The target is a phage protein from Bacteroides: MENYQWTTTHNTAERTMTHVFKHGRVMVTTDYNSGIAYIQKDGKPLYSVDVDYKSVEEYTQELVALAREDERLGQFSEG

The starting binder is an antibody Fv: VH: EVQLVESGGGLVQPGGSLRLSCAASEFTVSSYNMSWVRQAPGKGLEWVSVILFTGSTVYADSVKGRFTISRDSSKNTLYLQMNSLRAEDTAVYYCARYDYKERKSYWGQGTLVTVSS VL: DIQMTQPPSPLFASVGDRVTITCRASQSVRNYLAWYQQKPGKAPKLLIYKASNLQSGVPSRFSGSGSETEFTLTISSLQPDDFATYYCQQLLRFPWTFGQGTKVEIK

Predicted complex (target, then binder):
């Protein structure tokens, strides 16, 4: 992976997993019911991606690839 | 089974306001992503807004700042508050739920909003 | 925003024809593309999700293919029930934009 740091929070009651990057500015929330992750910047949703059986590394790489295609996400290592 | 029923459409003058409702049955509205999609008479589908299960919202540029999507878990209802209405907002408005795991999408019957002097 | 482009309407066809409808995205949507069928006065009906997966209850004469920017909906042998308007929608990046639609009409 490129230069990034993240933390992970699981919410078993709501069946979600959230990855937080750039001191809370970029969040990826996975909904286990739908199997879709939502990528947000500063609380604004930008992407929805299928996380079906992806590892944290695989889906983080997909997030990084999307960020390279969309200037709104910016570099994950910038913070 | 799963049903979505829109209501609140009608005739309104430009600059006016209207609130659409979408009553949901057989599922909890706050547990899913819920969307509004509209279709002007004789025209194609236009995505309007979504409220994600997280509570986050997104709007099409054409309605941003004028429309507000919301939900009320106690009434199991999705709302679209439409302010500063324009003639180009005239359309049938559908509410929709997408469910990738069930490989289904659920749409209401639509409610007509007419913005005319 | 990602623009979705479909061929001009109408597309004239006869029962039994193989019908192909294309959809082009202004930038990659990977495989996050859905196809819908809509008949007058009705809500849209999902046919294909994630570019190539047939929705439950949809006849097998419908198929989807493509990825990234170029997508195709195919009806292998057009039936009378298939005269309708078809929309593509990308579901990768917000806003989730639709194509303008392609109406299939009887020749």
């Amino acid at each position: 992976m490129e230069n990034y740091q993240w933390t992970t929070t699981h919410n078993t009651a709501e069946r979600t997993m959230t990855h937080v990057f750039k001191h809370g500015r970029v969040m990826v929330t996975t909904d286990y019911n739908s199997g879709i992750a939502y990528i947000q910047k500063d609380g604004k949703p930008l992407y929805s991606v299928d996380v079906d059986y992806k590892s944290v590394e695989e889906y983080t790489q997909e997030l990084v690839a999307l960020a390279r295609e969309d200037e709104r996400l910016g570099q994950f290592s910038e913070g | 089974e799963v049903q979505l029923v829109e209501s609140g459409g009608g005739l309104v003058q430009p600059g006016g306001s209207l609130r659409l409702s979408c009553a949901a049955s057989e599922f909890t509205v706050s547990s899913y992503n819920m969307s509004w999609v509209r279709q002007a008479p004789g025209k194609g589908l236009e995505w309007v807004s979504v409220i994600l299960f997280t509570g986050s919202t997104v709007y099409a540029d054409s309605v941003k700042g004028r429309f507000t999507i919301s939900r009320d878990s106690s009434k199991n209802t999705l709302y679209l508050q439409m302010n500063s209405l324009r003639a180009e907002d005239t359309a049938v408005y559908y509410c929709a739920r997408y469910d990738y795991k069930e490989r289904k999408s659920y749409w209401g019957q639509g409610t007509l909003v007419t913005v005319s002097s | 925003d990602i623009q979705m482009t479909q061929p001009p309407s109408p597309l004239f066809a006869s029962v039994g024809d193989r019908v192909t409808i294309t959809c082009r995205a202004s930038q990659s949507v990977r495989n996050y593309l859905a196809w819908y069928q809509q008949k007058p006065g009705k809500a849209p009906k999902l046919l294909i999700y994630k570019a190539s997966n047939l929705q439950s209850g949809v006849p097998s004469r419908f198929s989807g293919s493509g990825s990234e920017t170029e997508f195709t909906l195919t009806i292998s042998s057009l039936q009378p029930d298939d005269f309708a308007t078809y929309y593509c929608q990308q579901l990768l990046r917000f806003p989730w934009t639709f194509g303008q639609g392609t109406k299939v009409e009887i020749k």

The site centres on the target's strands, which present I36, Y38 and the stretch from P45 to D50, bordered by the N33/S34 loop and a helix bearing L66 and D70. The heavy chain (HC) covers Y38 and P45, while the light chain (LC) pairs its CDR-L3 backbone with L46 and S48.

Residues without a chain label belong to the target, and antibody numbering is sequential along each chain. All structures and binding effects here are computed predictions, not experimental findings.

## Mutant 1

HC L52M/K101Y changes a leucine resting on Y38 and P45 and a lysine lying against N33. The mutant underperforms the starting sequence in silico. It has no reliably modelled binding mode, so the contacts cannot tell us which mutation is responsible.

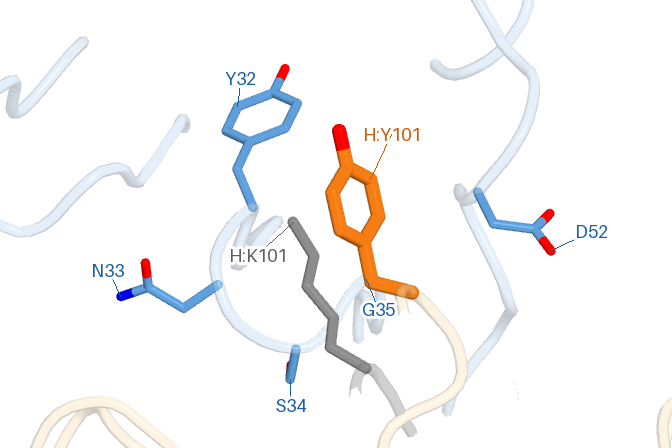
HC K101Y near N33, S34 and G35, with the old side chain gray, the new one orange and target residues blue. Only one of the repeated predictions is pictured each time, with dashes for its possible hydrogen bonds; some don't hold up in repeat predictions, and the text doesn't count them.

## Mutant 2

LC Y32G/F94L replaces two aromatics. The tyrosine covers V49 and D50 and hydrogen-bonds to E62 and the D50 backbone; the phenylalanine contacts Y38 and P45 through Y47. The pair is predicted to weaken binding. No convincing complex emerges, though lost aromatic surface is a plausible cause.

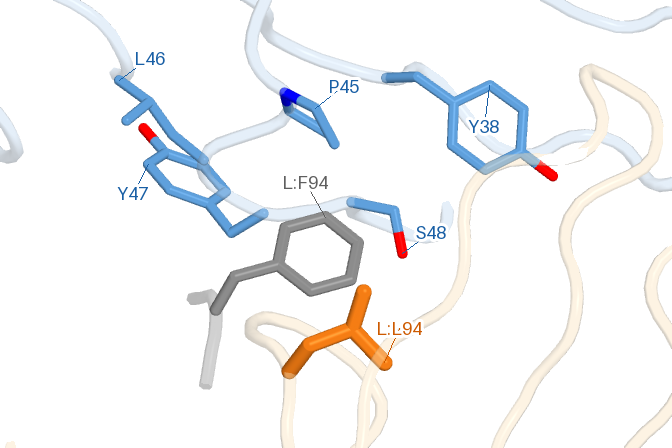
LC F94L beside Y38 and P45 through S48.

## Mutant 3

HC L52W enlarges the residue over Y38 and P45, while LC Y32I/L92Y changes the tyrosine on V49 and D50 and the leucine against Y47 and L66. A weaker binder is expected. Its placement is uncertain, but the bulkier rings may crowd the interface.

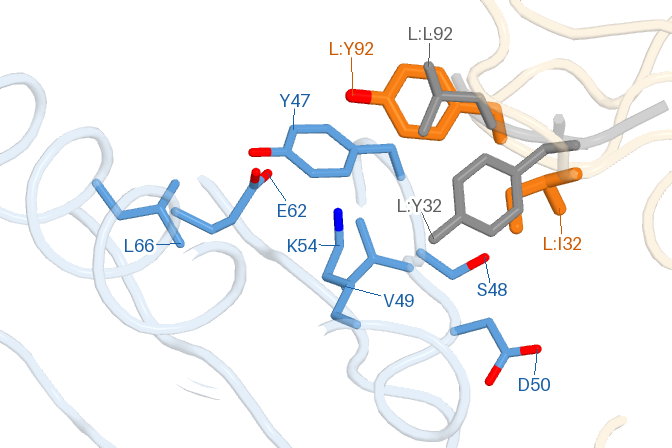
LC Y32I/L92Y with Y47, V49, D50 and L66.

## Mutant 4

HC L52M/T57F/Y100F alters the leucine on Y38 and P45, a threonine grazing P45, and the CDR-H3 tyrosine on I36. It outperforms the parent sequence in silico and takes its place.

HC F100 packs against G35, I36 and D50 and makes a main-chain hydrogen bond with S34. HC M52 keeps only Y38, and HC F57 remains peripheral. Y38 swaps its hydrogen-bond partner from HC N33 to HC T54. Removing the tyrosine hydroxyl may let CDR-H3 settle closer, although the three mutations share the result.

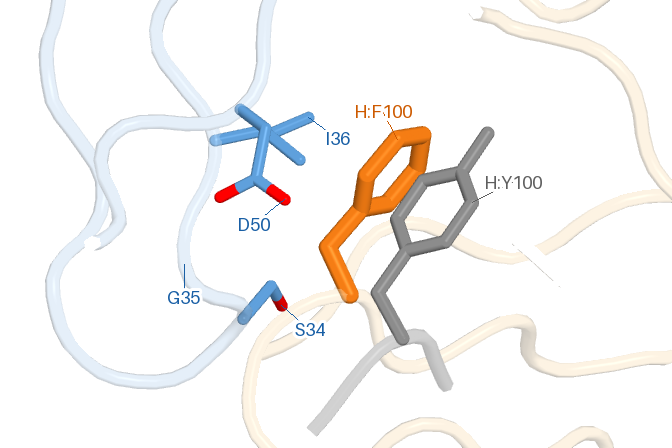
HC Y100F with S34, G35, I36 and D50.

## Mutant 5

HC M52G/D99K removes the side chain over Y38 and reverses a charge at the fringe of N33 and S34. Binding is predicted to weaken greatly. Without a dependable structure, a cavity beside Y38 or a disturbed CDR-H3 is only a guess.

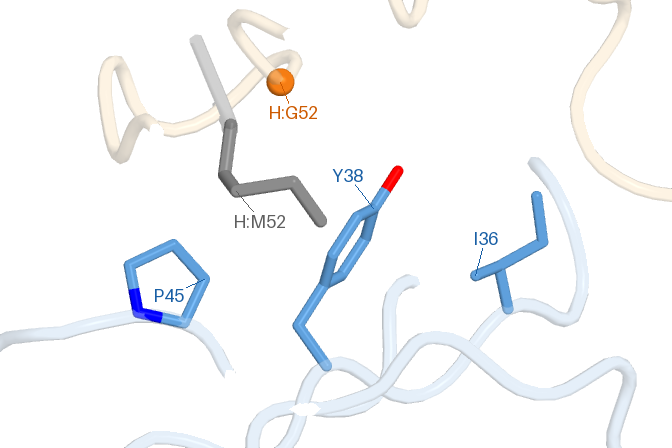
HC M52G near I36, Y38 and P45.

## Mutant 6

HC Y32T/F53M and LC F94E replace three rings: the first on N33, the second on T16, T29, D31 and Y38, and the third along P45 through S48. The mutant underperforms badly in silico and cannot be placed with confidence. Burying a carboxylate against proline and tyrosine would probably be costly.

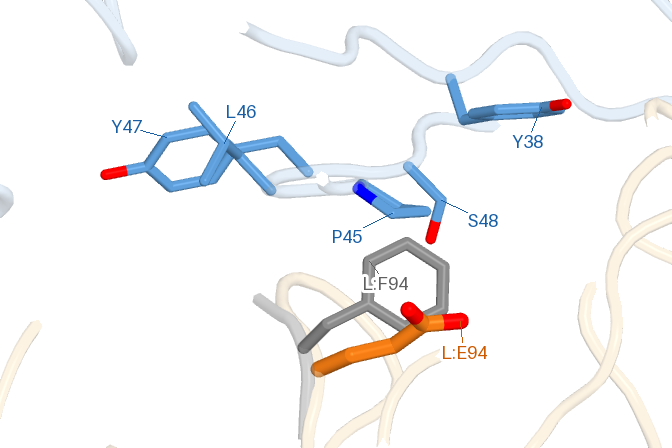
LC F94E overlaid on the parent's pose, beside Y38, P45 and Y47.

## Mutant 7

HC T54D changes a threonine that touches and hydrogen-bonds to Y38, and LC K50Q changes a lysine salt-bridged to D50. Together they are predicted to strengthen binding substantially, making this the parent sequence.

HC D54 keeps the bond to Y38, and LC Q50 hydrogen-bonds to D50. A carboxylate is a good acceptor for a tyrosine hydroxyl, which may help, but these modest contact changes hardly explain so large a gain.

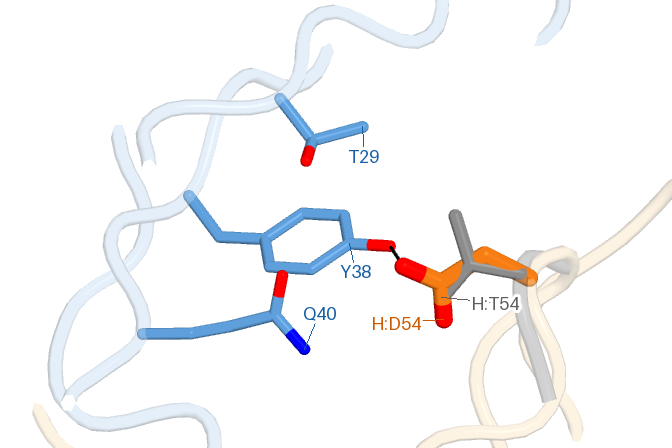
HC T54D with T29, Y38 and Q40.

## Mutant 8

HC S56G removes a serine that rests on P45 and hydrogen-bonds to Q40. LC L92D/R93M replaces the leucine on Y47 and L66 and an arginine that contacts Y47 and pairs with D70. This is expected to be a much weaker binder. The geometry is unresolved, but adding an acid and removing a base near D70 looks electrostatically unfavorable.

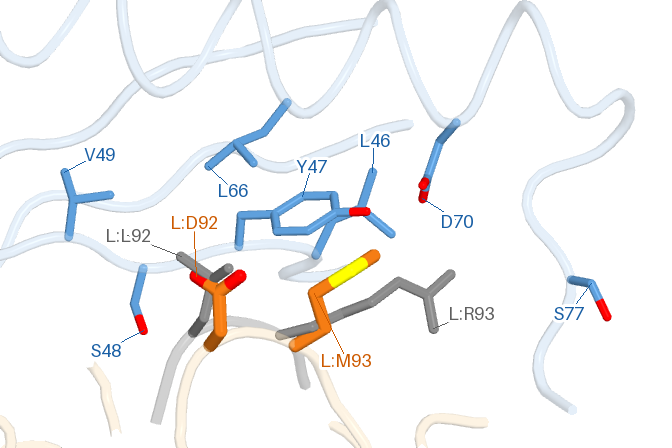
LC L92D/R93M superposed on the parent's pose, near Y47, L66 and D70.

## Mutant 9

HC F53M/F57L changes the ring spanning T16, T29, D31 and Y38 and the one skimming P45; LC R93Y replaces the partner of D70. In silico, the mutant underperforms by a wide margin, with no well-defined complex. Methionine may cover the sheet less well, and tyrosine cannot supply the salt bridge.

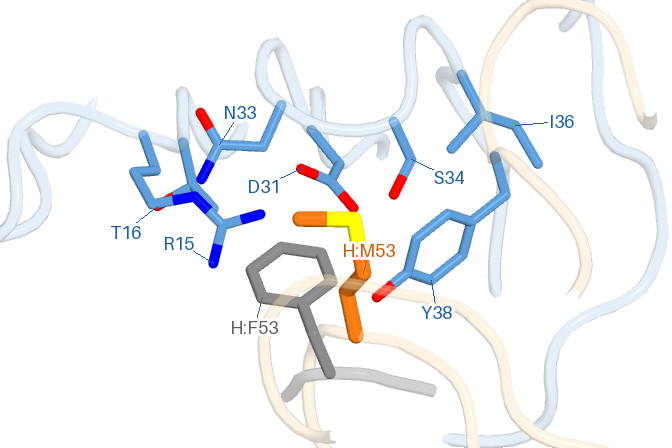
HC F53M placed on the parent's pose, with T16, D31 and Y38.

## Mutant 10

HC F100Y restores the hydroxyl on the ring over G35, I36 and D50, and LC L92F enlarges the leucine against Y47 and L66. The combination is predicted to weaken binding sharply.

HC Y100 loses G35 and the backbone bond to S34, while LC F92 keeps its contacts and adds V49. Packing on T16 and P45 by CDR-H2 also diminishes. This fits the idea that the hydroxyl hinders CDR-H3 seating, though the larger LC residue could contribute.

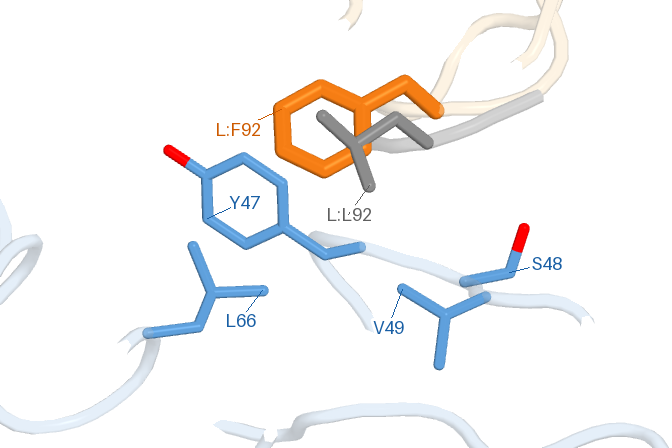
LC L92F among Y47, S48, V49 and L66.

## Mutant 11

HC F100I/K101N changes both residues whose backbones bond to S34. LC Y32P replaces the tyrosine on V49 and D50, which in this parent also hydrogen-bonds to K54. A far weaker binder is expected.

HC I100 retains S34 and D50 but loses G35 and I36, and HC N101 shifts to the backbone of the target's Y32. LC P32 touches only V49. Poorer coverage of I36 and a proline constraining CDR-L1 are both plausible causes.

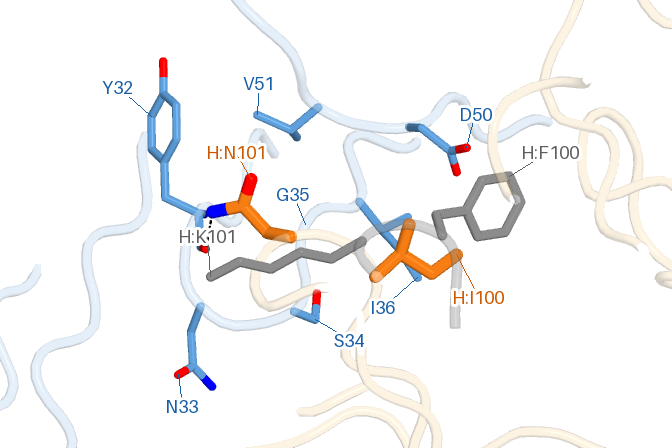
HC F100I/K101N with the target's Y32, S34, I36 and D50.

## Mutant 12

HC F53Y/S56R/K101G alters the ring on T29, D31 and Y38, the serine bonded to Q40, and the lysine against S34. It underperforms severely in silico. No trustworthy arrangement is found; arginine may be too large here, or glycine may loosen CDR-H3.

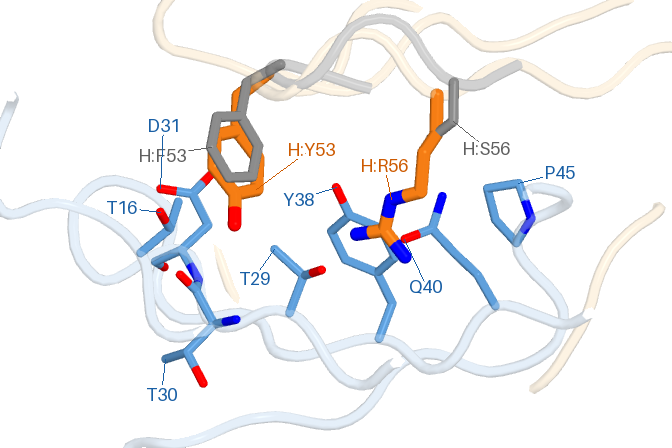
HC F53Y/S56R overlaid on the parent's pose, near T29, D31, Y38 and Q40.

## Mutant 13

LC L92F/F94Y enlarges the two residues that flank Y47 and pair with the S48 and L46 backbones. These mutations are predicted to weaken binding markedly, and the complex is too uncertain to interpret. LC L92F has now appeared in two poor mutants, suggesting limited room, but neither isolates it.

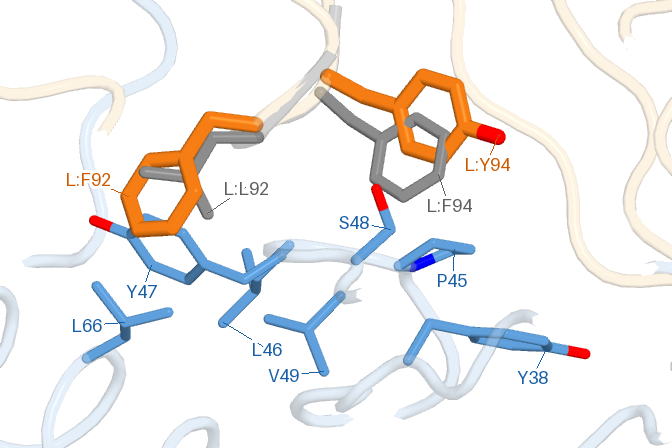
LC L92F/F94Y superposed on the parent's pose, with P45, Y47 and L66.

## Mutant 14

LC Y32H/Q50K replaces the tyrosine contacting V49, D50 and K54 and returns the glutamine bonded to D50 to lysine. The mutant is expected to be a stronger binder and becomes the parent sequence.

LC H32 touches only V49, and LC K50 lies against D50 without its original salt bridge. The gains are distant: HC T28 bonds to E14, HC S31 bonds to N11, and HC F53 trades T16 for T18. Perhaps the smaller ring lets the Fv tilt toward its HC side, though size alone cannot be the rule, given the mutants with glycine, isoleucine or proline here.

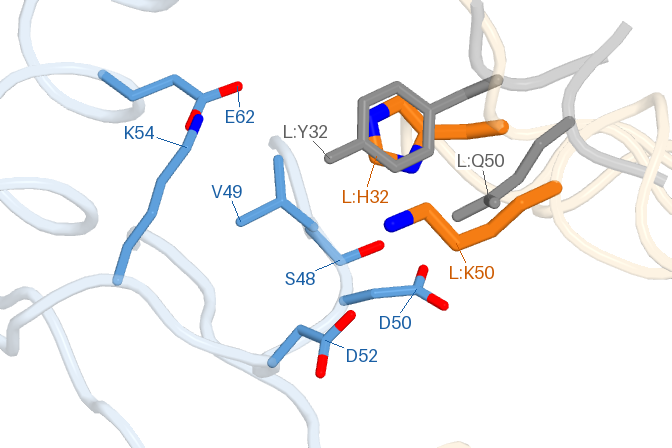
LC Y32H/Q50K near V49, D50 and K54.

## Mutant 15

HC S56L/V58I changes two residues on P45, the serine also hydrogen-bonding to Q40. Predicted binding is essentially unchanged, so the parent sequence stays.

HC L56 packs against Y38, Q40 and P45, HC I58 keeps P45, and LC R30 gains a salt bridge to E69. These gains may simply offset the lost hydrogen bonds to Q40, E14 and N11.

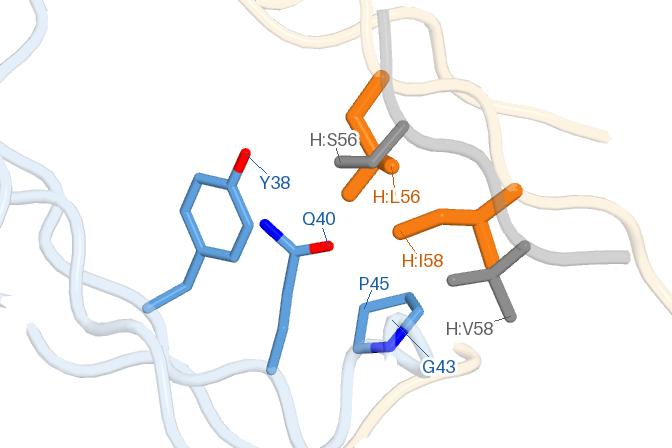
HC S56L/V58I with Y38, Q40 and P45.

## Mutant 16

HC V58L and LC L92N replace the valine on P45 and the leucine on Y47. The mutant underperforms heavily in silico.

HC L58 scarcely reaches P45, and LC N92 gives up Y47 while adding a hydrogen bond to the S48 backbone. The extra polar contact apparently does not repay the lost nonpolar packing.

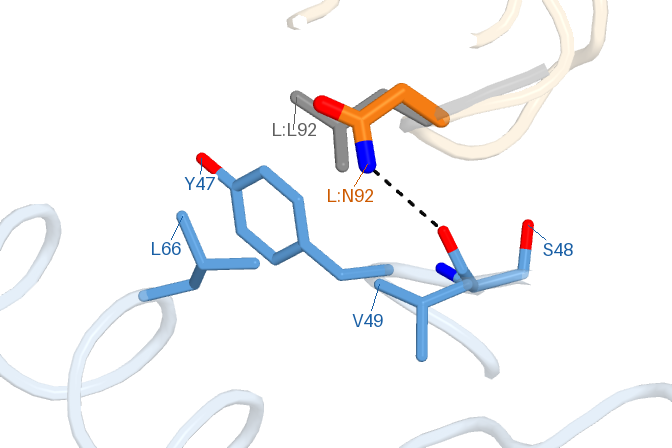
LC L92N beside Y47, S48, V49 and L66.

## The resulting design

Mutant 14 is the best overall and is predicted to bind far more strongly than the start. It carries HC L52M/T54D/T57F/Y100F and LC Y32H, with LC K50 restored.

Its sequence is: VH: EVQLVESGGGLVQPGGSLRLSCAASEFTVSSYNMSWVRQAPGKGLEWVSVIMFDGSFVYADSVKGRFTISRDSSKNTLYLQMNSLRAEDTAVYYCARYDFKERKSYWGQGTLVTVSS VL: DIQMTQPPSPLFASVGDRVTITCRASQSVRNHLAWYQQKPGKAPKLLIYKASNLQSGVPSRFSGSGSETEFTLTISSLQPDDFATYYCQQLLRFPWTFGQGTKVEIK

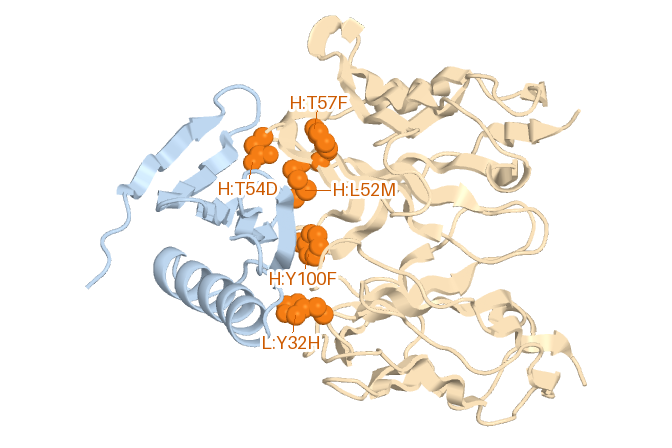
The final complex, with the target pale blue, the binder pale orange and side chains that differ from the start as orange spheres.

## What the target wants

Every mutant combines mutations, so preferences at single positions are inferences. The predictions favor a CDR-L3 that pairs its backbone with L46 and S48 and surrounds Y47, using a medium aliphatic side chain at LC 92, arginine at LC 93 to meet D70, and phenylalanine at LC 94. Nearby, histidine suits LC 32 over V49, while either lysine or glutamine at LC 50 can face D50.

On the HC side, they favor phenylalanine at HC 100 over G35 and I36. Around Y38, they favor methionine at HC 52, phenylalanine at HC 53 and a hydrogen-bond acceptor such as aspartate at HC 54. Valine or isoleucine at HC 58 maintains contact with P45, and HC 56 tolerates serine or leucine.

The predictions argue against removing or hydroxylating the three interface phenylalanines, putting polar or aromatic residues at LC 92, giving up the D70 salt bridge, and introducing glycine or proline at contact positions.